Student: What is the starting design, and how does it sit on its target?

Tutor: It is a nanobody against a hydrogenase maturation protease from Chromatiaceae.

Target sequence: MRDPFPALDPKPLTVIGLGSPWGDDRVGWCLADALAERLSPHQARVLKLDRPGPALLAYIADLQHVVLIDAAVVTNTRIGAIQRLSIDDLATRSVATRNADTSSSHGLGLADTLALGRSLGMLPLALDIYVISIDPMLTRQTGLELTPALAVAMGPLADAISGMVIE

Starting nanobody: EVQLVESGGGLVQPGGSLRLSCVGSGRISDMDIVGWYRQAPGQEPEFLARIRLSGYIRYADSVKGRFTISRDLAKSTVYLQMDYLKPEDTAVYYCNAISVELNSFAWGQGTQVTVSS

Computed backbone of the complex, before any changes:
């Protein structure tokens, strides 16, 4: 289903959980589900996408404010650690060091997709990117519950994102 | 696989008009976003206009009022009508498209527009 634009005016927040159905790689989707229960459609539009590649740009182009939530494999961080990244972090040395995050299992990675979007003038006016650290060995199985550290991390992040829509 | 072909470029005098076409082939009947860009030698590509499948349109300020984007879904074609052309509009014009169903992005090959006396 494709959204008509410009359909949204004073409630311009869109939250997108990025992920896959595999293990802890579901954490972005789980957070999106939690936010969808807390927020009304007038406050925010909440989506879940299965690591969309270039199609992501169709969901975010020309919007006011987009929050992306993604899982990442990051060396030397705890499982459940949360990082807020800028586009510049993704377009520079941070992109070059995210080998596990950009695995070709999902095609064009998030960093490359957003770099394309910037070059095409297709990024939203405000973009926030949150990354939650996961163990890559826990992303290959279906049916597993989220690792407890991830479940604990979701609450504070959900609170922070909900705070963006006070109005 | 998405393939795009631009046509309609050419030589035109200042103040003239051209209509560019961007035609899809293969499985691109539902191009979710189609955009027009141009690039003059030695410069970065410049966004001109885009149209979504929903009918939403955005123009760059530099061409608003002179350029009009439109779509014919039955022909899988997007048009860029360019009026009141100036020498500064001289560039290679490219279309591109995103298909959500195919999860793909593609550029066309480009068509030259030259505005000169």
């Amino acid at each position: 289903m494709r959204d008509p634009f410009p359909a949204l005016d004073p409630k311009p927040l869109t939250v997108i959980g990025l992920g896959s159905p595999w293990g802890d790689d579901r954490v972005g989707w789980c957070l999106a589900d939690a936010l969808a229960e807390r927020l009304s459609p007038h406050q925010a539009r909440v989506l879940k996408l299965d690591r969309p590649g270039p199609a992501l740009l169709a969901y975010i182009a020309d919007l006011q404010h987009v929050v992306l939530i993604d899982a990442a494999v990051v060396t030397n961080t705890r499982i459940g650690a949360i990082q807020r990244l800028s586009i510049d972090d993704l377009a520079t040395r941070s992109v070059a060091t995210r080998n596990a995050d950009t695995s070709s299992s999902h095609g064009l990675g998030l960093a490359d997709t957003l770099a394309l979007g910037r070059s095409l003038g297709m990024l939203p006016l405000a973009l926030d990117i949150y990354v939650i650290s996961i163990d890559p060995m826990l992303t290959r199985q279906t049916g597993l519950e989220l690792t407890p550290a991830l479940a604990v991390a979701m609450g504070p992040l959900a609170d922070a994102i909900s705070g963006m829509v006070i109005e | 696989e998405v393939q795009l072909v631009e046509s309609g470029g050419g030589l035109v005098q200042p103040g003239g008009s051209l209509r560019l076409s961007c035609v899809g082939s293969g499985r691109i009947s539902d191009m979710d976003i189609v955009g027009w860009y141009r690039q003059a030698p030695g410069q970065e590509p410049e966004f001109l206009a885009r149209i979504r499948l929903s009918g939403y349109i955005r123009y760059a300020d530099s061409v608003k009022g002179r350029f009009t984007i439109s779509r014919d879904l039955a022909k899988s074609t997007v048009y860029l009508q360019m009026d009141y052309l100036k020498p500064e509009d001289t560039a290679v014009y490219y279309c591109n498209a995103i298909s959500v169903e195919l999860n793909s992005f593609a550029w066309g090959q480009g068509t030259q527009v030259t505005v000169s006396s």

Numbering is sequential along each chain and follows no antibody scheme. All structures and outcomes here come from comparing computed predictions, with nothing measured.

The site centres on two helical stretches of the target and their adjoining loops. The binder's I33 in CDR1, I98, V100 and F105 in CDR3, and framework Y37 and W107 cover a largely nonpolar patch: the target's P54, A55, L57, A58, Y59, L116, L120 and M122. In CDR2, R50 and R58 form salt bridges with target D62, while R52 and Y56 lie against target F5. The binder's N103 hydrogen bonds to the backbone of target P52 and A55.

Student: Taking this design as the reference, is the I98L candidate predicted to bind more strongly?

Tutor: No, more weakly. The binder's I98 rests on target L57 and M122. Leucine keeps L57 and reaches P54 and A58, but gives up M122, and binder F105 loses P54. The side chains are equal in size, so isoleucine's branching probably fits better.

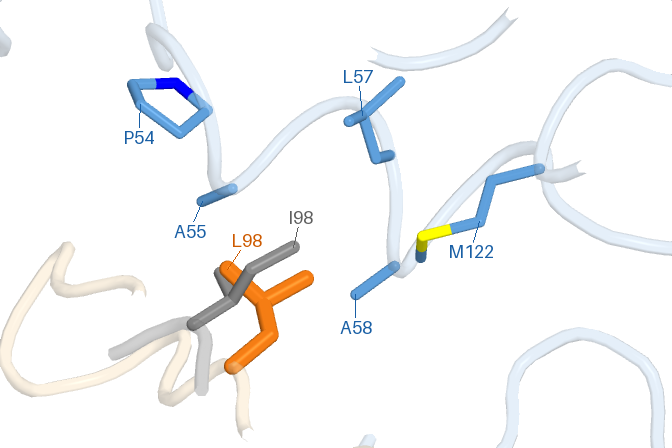
I98L near target P54, L57, A58 and M122, with the old side chain gray, the new one orange and target residues blue. In every panel, a dashed line is a polar contact in that particular model; the text goes by what most predictions agree on, which may be fewer bonds.

Student: Does R52F push the predicted affinity up or down?

Tutor: Sharply down. The binder's R52 lies against target F5 and hydrogen bonds to the backbone of A58. Phenylalanine only packs against A61, and target L120 loses binder F105 while gaining N96. The ring cannot donate a hydrogen bond, which may be the cost.

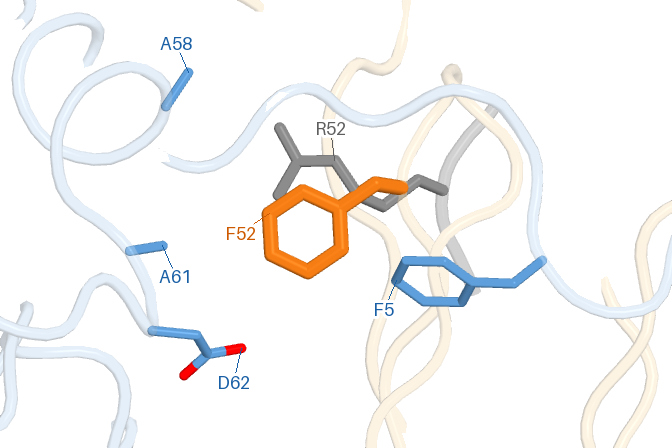
R52F with target F5, A58, A61 and D62.

Student: Should we expect N103V to be a downgrade from the reference?

Tutor: Yes, a large one. Asparagine's hydrogen bonds to the target backbone at P52 and A55 vanish, and valine merely grazes those residues. Binder R52 also leaves target F5. Exposed backbone at the start of a helix seems to need a polar partner.

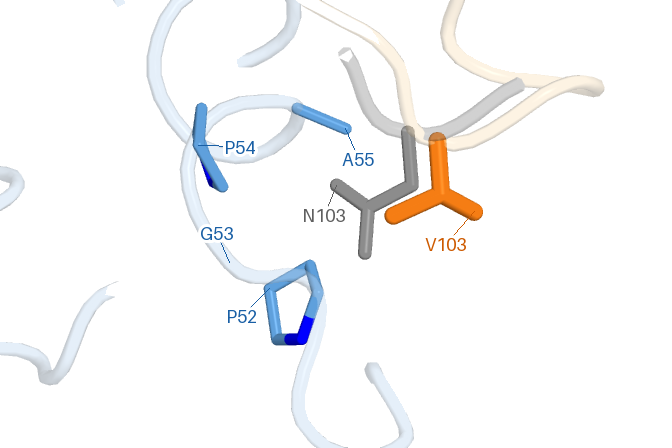
N103V with target P52, G53, P54 and A55.

Student: Would D32W, L53P and N103Y together loosen the modelled grip?

Tutor: Yes, greatly, and no reliable binding pose emerges. The binder's D32 and L53 only brush target R2, whereas N103 bonds to the target backbone. Tyrosine may be too bulky there, or proline may distort CDR2, but the effects cannot be separated.

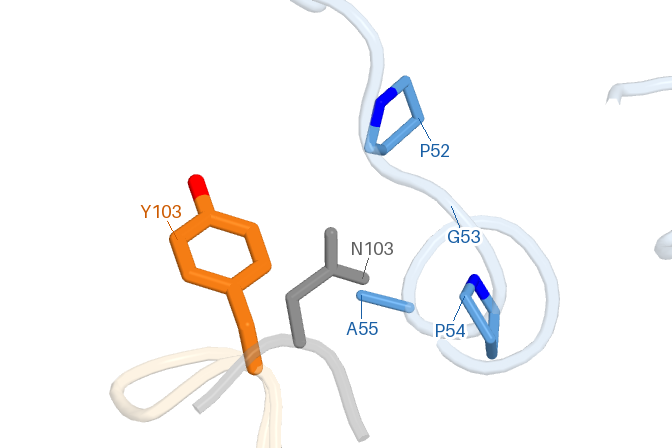
N103Y with target P52, G53, P54 and A55.

Student: Is the combination of D30N, Y56N and S104T neutral for predicted binding?

Tutor: No, it is very detrimental. Binder position 30 makes no consistent contact either way, and 104 still just skims target P54. Y56 lies against target F5 and D62, but asparagine only grazes L8, and binder R52 loses F5 too. Removing the ring is a plausible cause, though it is not tested alone.

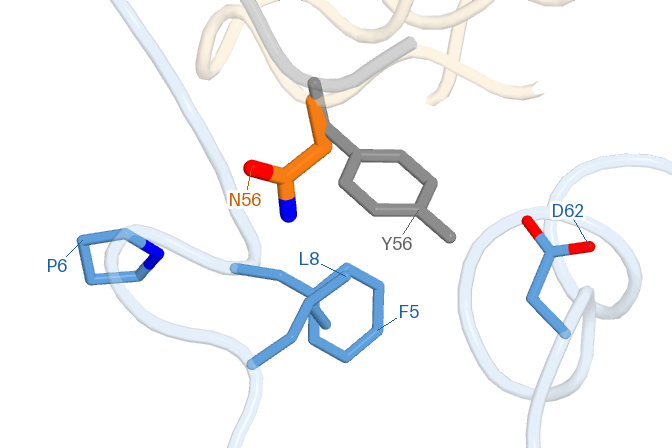
Y56N with target F5, P6, L8 and D62.

Student: Is a candidate with S54D, I98T and S104T expected to be a stronger binder?

Tutor: No, far weaker, and it cannot be placed with confidence. The binder's S54 is marginally in touch with target D3 and F5, as S104 is with P54. Threonine at 98 would bring a smaller, polar side chain to target L57 and M122. That could hurt, but any of the substitutions may contribute.

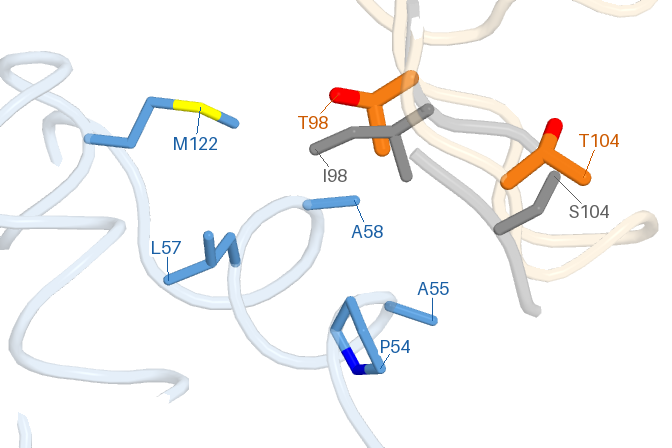
I98T and S104T with target P54, L57, A58 and M122.

Student: Which way do I33V, Y56L and F105W move the computed affinity?

Tutor: Far down, with no dependable pose. All three alter binder residues that pack against the target: I33 on A58 and M122, Y56 on F5 and D62, and F105 on P54, L116 and L120. Two shrink and one grows, so staying hydrophobic apparently does not guarantee a fit.

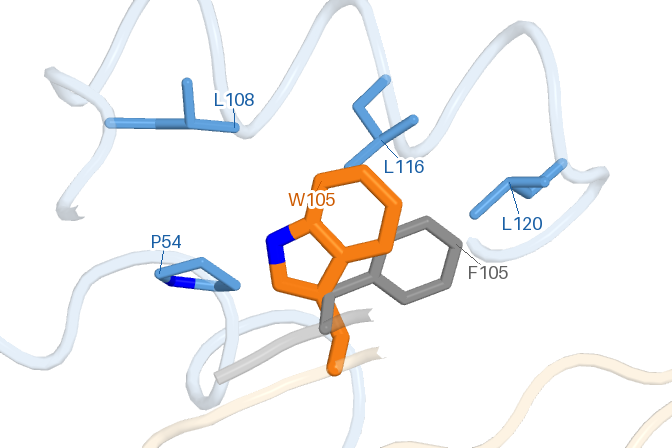
F105W with target P54, L108, L116 and L120.

Student: Do R52Q, Y56I and N103T amount to a predicted downgrade?

Tutor: Yes, a severe one, leaving the binding position uncertain. They replace both binder residues that lie against target F5, and both side chains that bond to the backbone of target P52, A55 and A58. Glutamine and threonine can hydrogen bond, but perhaps not at the right reach. No single substitution can be blamed.

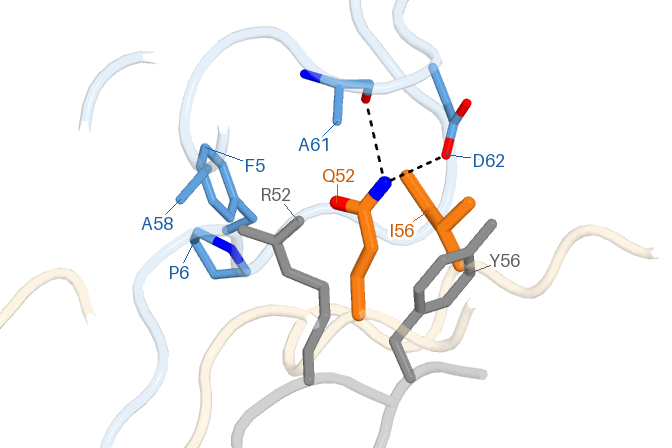
R52Q and Y56I with target F5, A58, A61 and D62.

Student: Would R50T be expected to lose grip on the target?

Tutor: Yes, badly: this substitution alone leaves no convincing pose. The binder's R50 forms a salt bridge with target D62, hydrogen bonds to the backbone of G121 and lies against M122. Short, uncharged threonine presumably cannot span those partners, which suggests that R50 is an anchor.

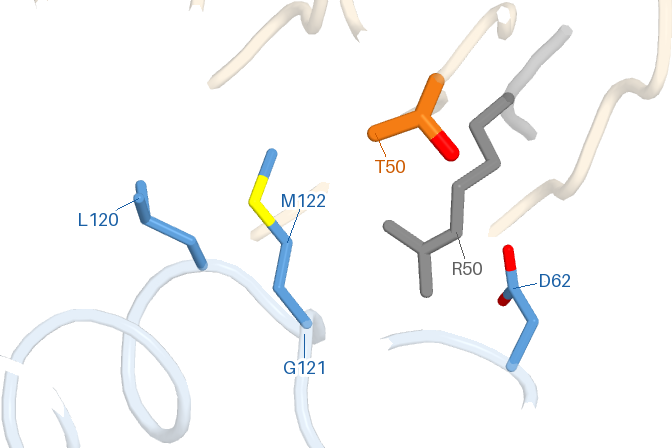
R50T with target D62, L120, G121 and M122.

Student: Is F105L neutral in the predictions?

Tutor: Yes, about neutral, so the reference stays. The binder's F105 packs against target P54, L116 and L120, while leucine only brushes them. The contacts do not explain why so little is lost, but the ring appears dispensable.

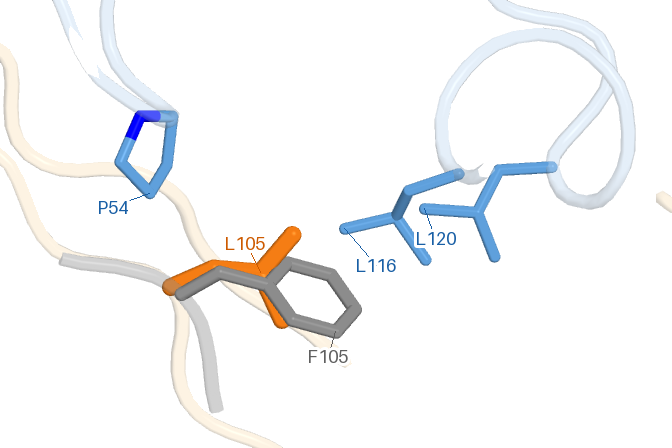
F105L with target P54, L116 and L120.

Student: Is N103D predicted to bind more strongly than the reference?

Tutor: Yes, more strongly, and it becomes the new reference. Asparagine bonds to the target backbone at P52 and A55. Aspartate bonds at G53 and A55 and nestles against all three residues. Backbone NH groups at the start of a helix are natural partners for a carboxylate, which probably explains the gain.

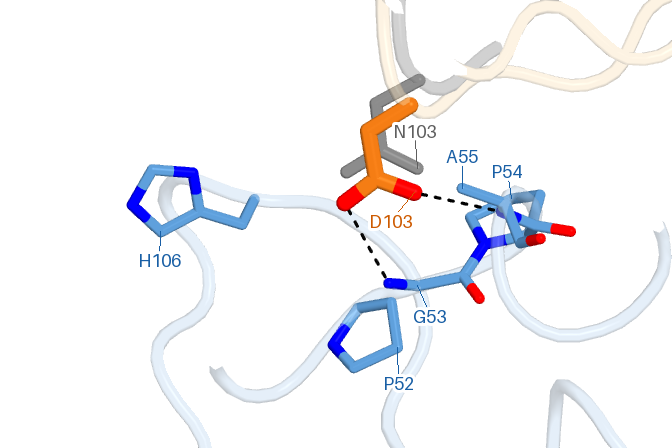
N103D with target P52, G53, P54 and A55.

Student: From there, does D103A raise or lower the modelled affinity?

Tutor: It lowers it greatly. Alanine loses the bonds to target G53 and A55 and makes only glancing contact with P52, P54 and A55. Binder V100 also comes off target A55. As with valine, the target backbone seems to miss its polar partner.

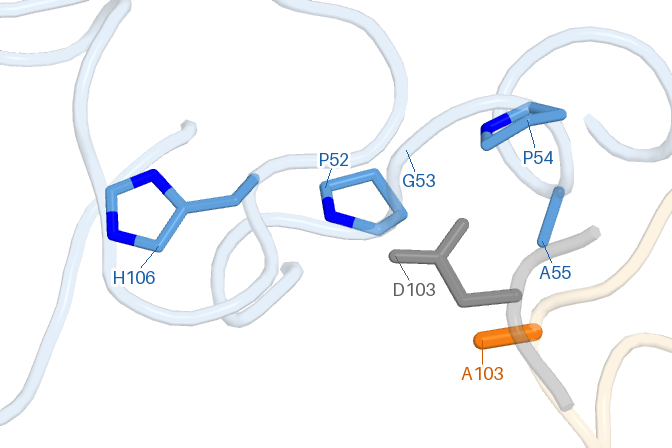
D103A with target P52, G53, P54 and A55.

Student: Should L53Y count as a predicted downgrade?

Tutor: No, it is essentially a lateral move and is not carried forward. The binder's L53 hardly reaches target R2. Tyrosine packs against it, and the backbone of binder D30 gains a hydrogen bond to it. R2 lies at the end of the target chain, which may be too mobile to reward extra contact.

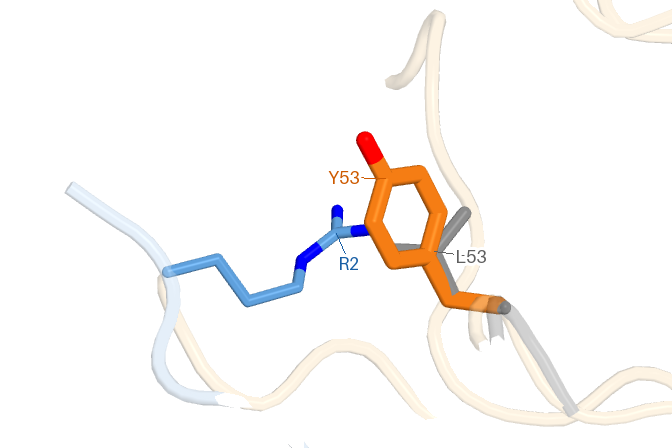
L53Y with target R2.

Student: Would R52H, S54D and R58K loosen the predicted grip?

Tutor: No, they tighten it, and this candidate becomes the reference. In the N103D design, binder R52 bonds to the backbone of target A58 and A61. Histidine instead packs against A61 and D62 and hydrogen bonds to D62. Binder position 54 gives up its hydrogen bond and packing with target D3, while K58 keeps the salt bridge to D62. Unlike phenylalanine, histidine offers a ring that can hydrogen bond. That may help, but the credit belongs to the set.

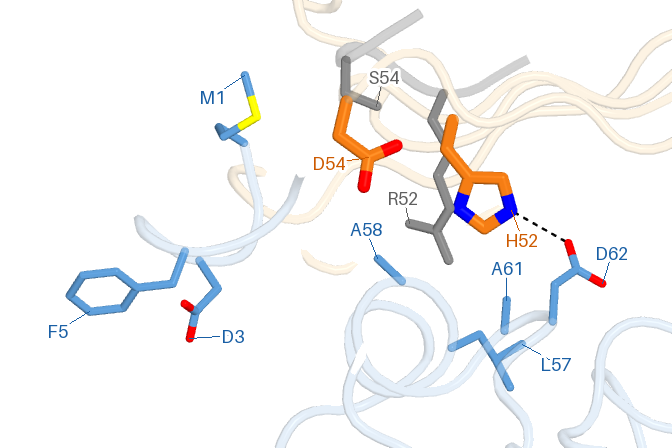
R52H and S54D with target D3, F5, A58, A61 and D62.

Student: Are I33M, D103W and S104F together expected to be neutral?

Tutor: No, they are strongly detrimental. Binder M33 keeps target A58 and M122 and adds L57 and A61, while position 104 loses its faint contact with target P54. Tryptophan at 103 lies against target R51 and P52, without aspartate's bonds to G53 and A55. That loss fits the earlier results at 103, though it is not isolated here.

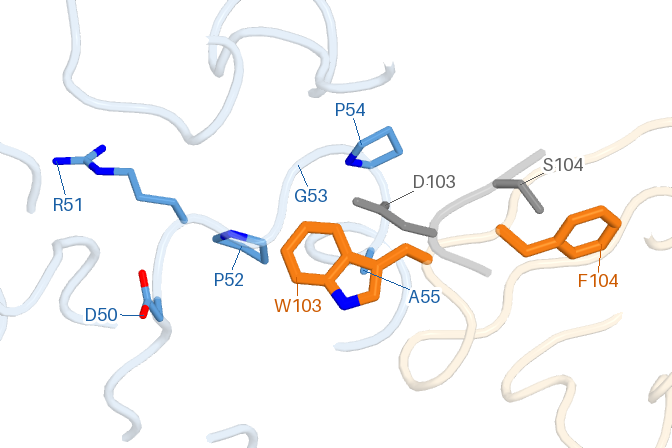
D103W and S104F with target R51, P52, G53, P54 and A55.

Student: Is V100Y a stronger binder in the predictions?

Tutor: No, a much weaker one. The binder's V100 sits against both target A55 and Y59, and tyrosine keeps only Y59. The ring is probably too large to settle where valine does.

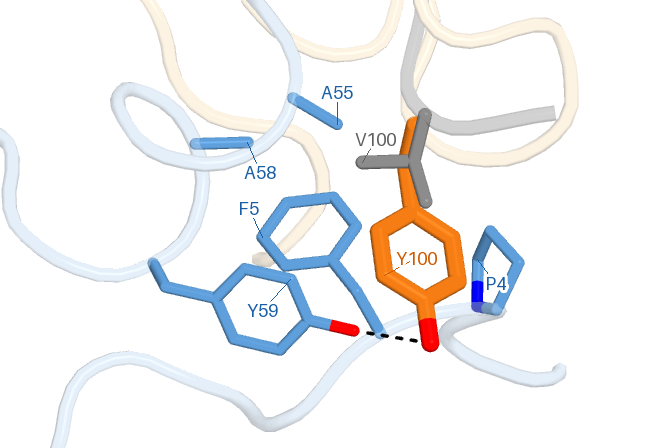
V100Y with target A55, A58 and Y59.

Student: Does I98W send the expected affinity up or down?

Tutor: Steeply down. Tryptophan keeps isoleucine's contacts with target L57 and M122 and adds P54 and L120, and binder K58 now packs against target D62. But binder I33 loses target M122, V100 loses A55, and D103 loses its bond to G53. The bulky ring seems to gain contacts by dislodging its neighbours.

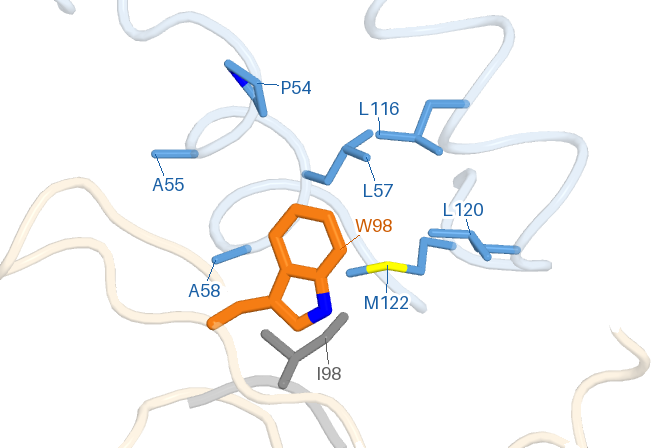
I98W with target P54, L57, L116, L120 and M122.

Student: Which design comes out best overall?

Tutor: The one carrying N103D, R52H, S54D and R58K. It is predicted to bind far better than the start, with a confidently modelled interface.

Final nanobody: EVQLVESGGGLVQPGGSLRLSCVGSGRISDMDIVGWYRQAPGQEPEFLARIHLDGYIKYADSVKGRFTISRDLAKSTVYLQMDYLKPEDTAVYYCNAISVELDSFAWGQGTQVTVSS

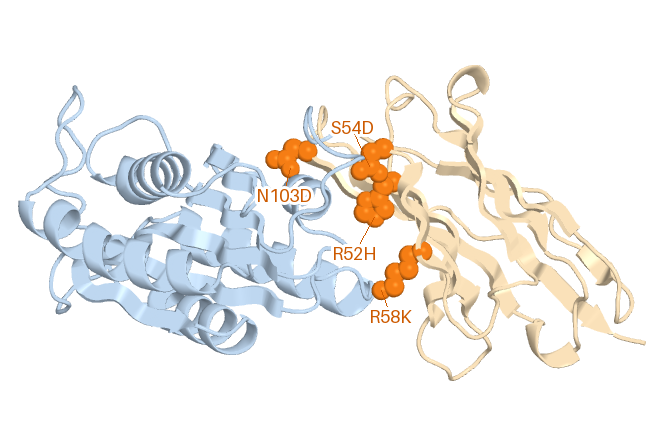
The final complex, with the target pale blue, the binder pale orange and side chains that differ from the start as orange spheres.

Student: So what does this target want from a binder?

Tutor: The predictions favor compact hydrophobic side chains between two polar anchors. One anchor is a short hydrogen-bond acceptor at binder position 103, preferably aspartate, facing the backbone of target G53 and A55. The other is binder R50, which reaches target D62 and the backbone of L120 and G121. The binder's H52, Y56 and K58 also gather around D62, though their individual worth is unresolved.

Between the anchors, the predictions favor isoleucine at binder position 98, against target L57 and M122, and valine at 100, against A55 and Y59. Binder I33, Y37 and W107 complete the nonpolar cover, untested singly, and 105 accepts phenylalanine or leucine.

They argue against swapping R50 for a short neutral residue, putting phenylalanine at 52 or a nonpolar residue at 103, and forcing large rings into 98 or 100. Extra contact with target R2 brings no predicted gain, and added packing is disfavored where it displaces the contacts around it.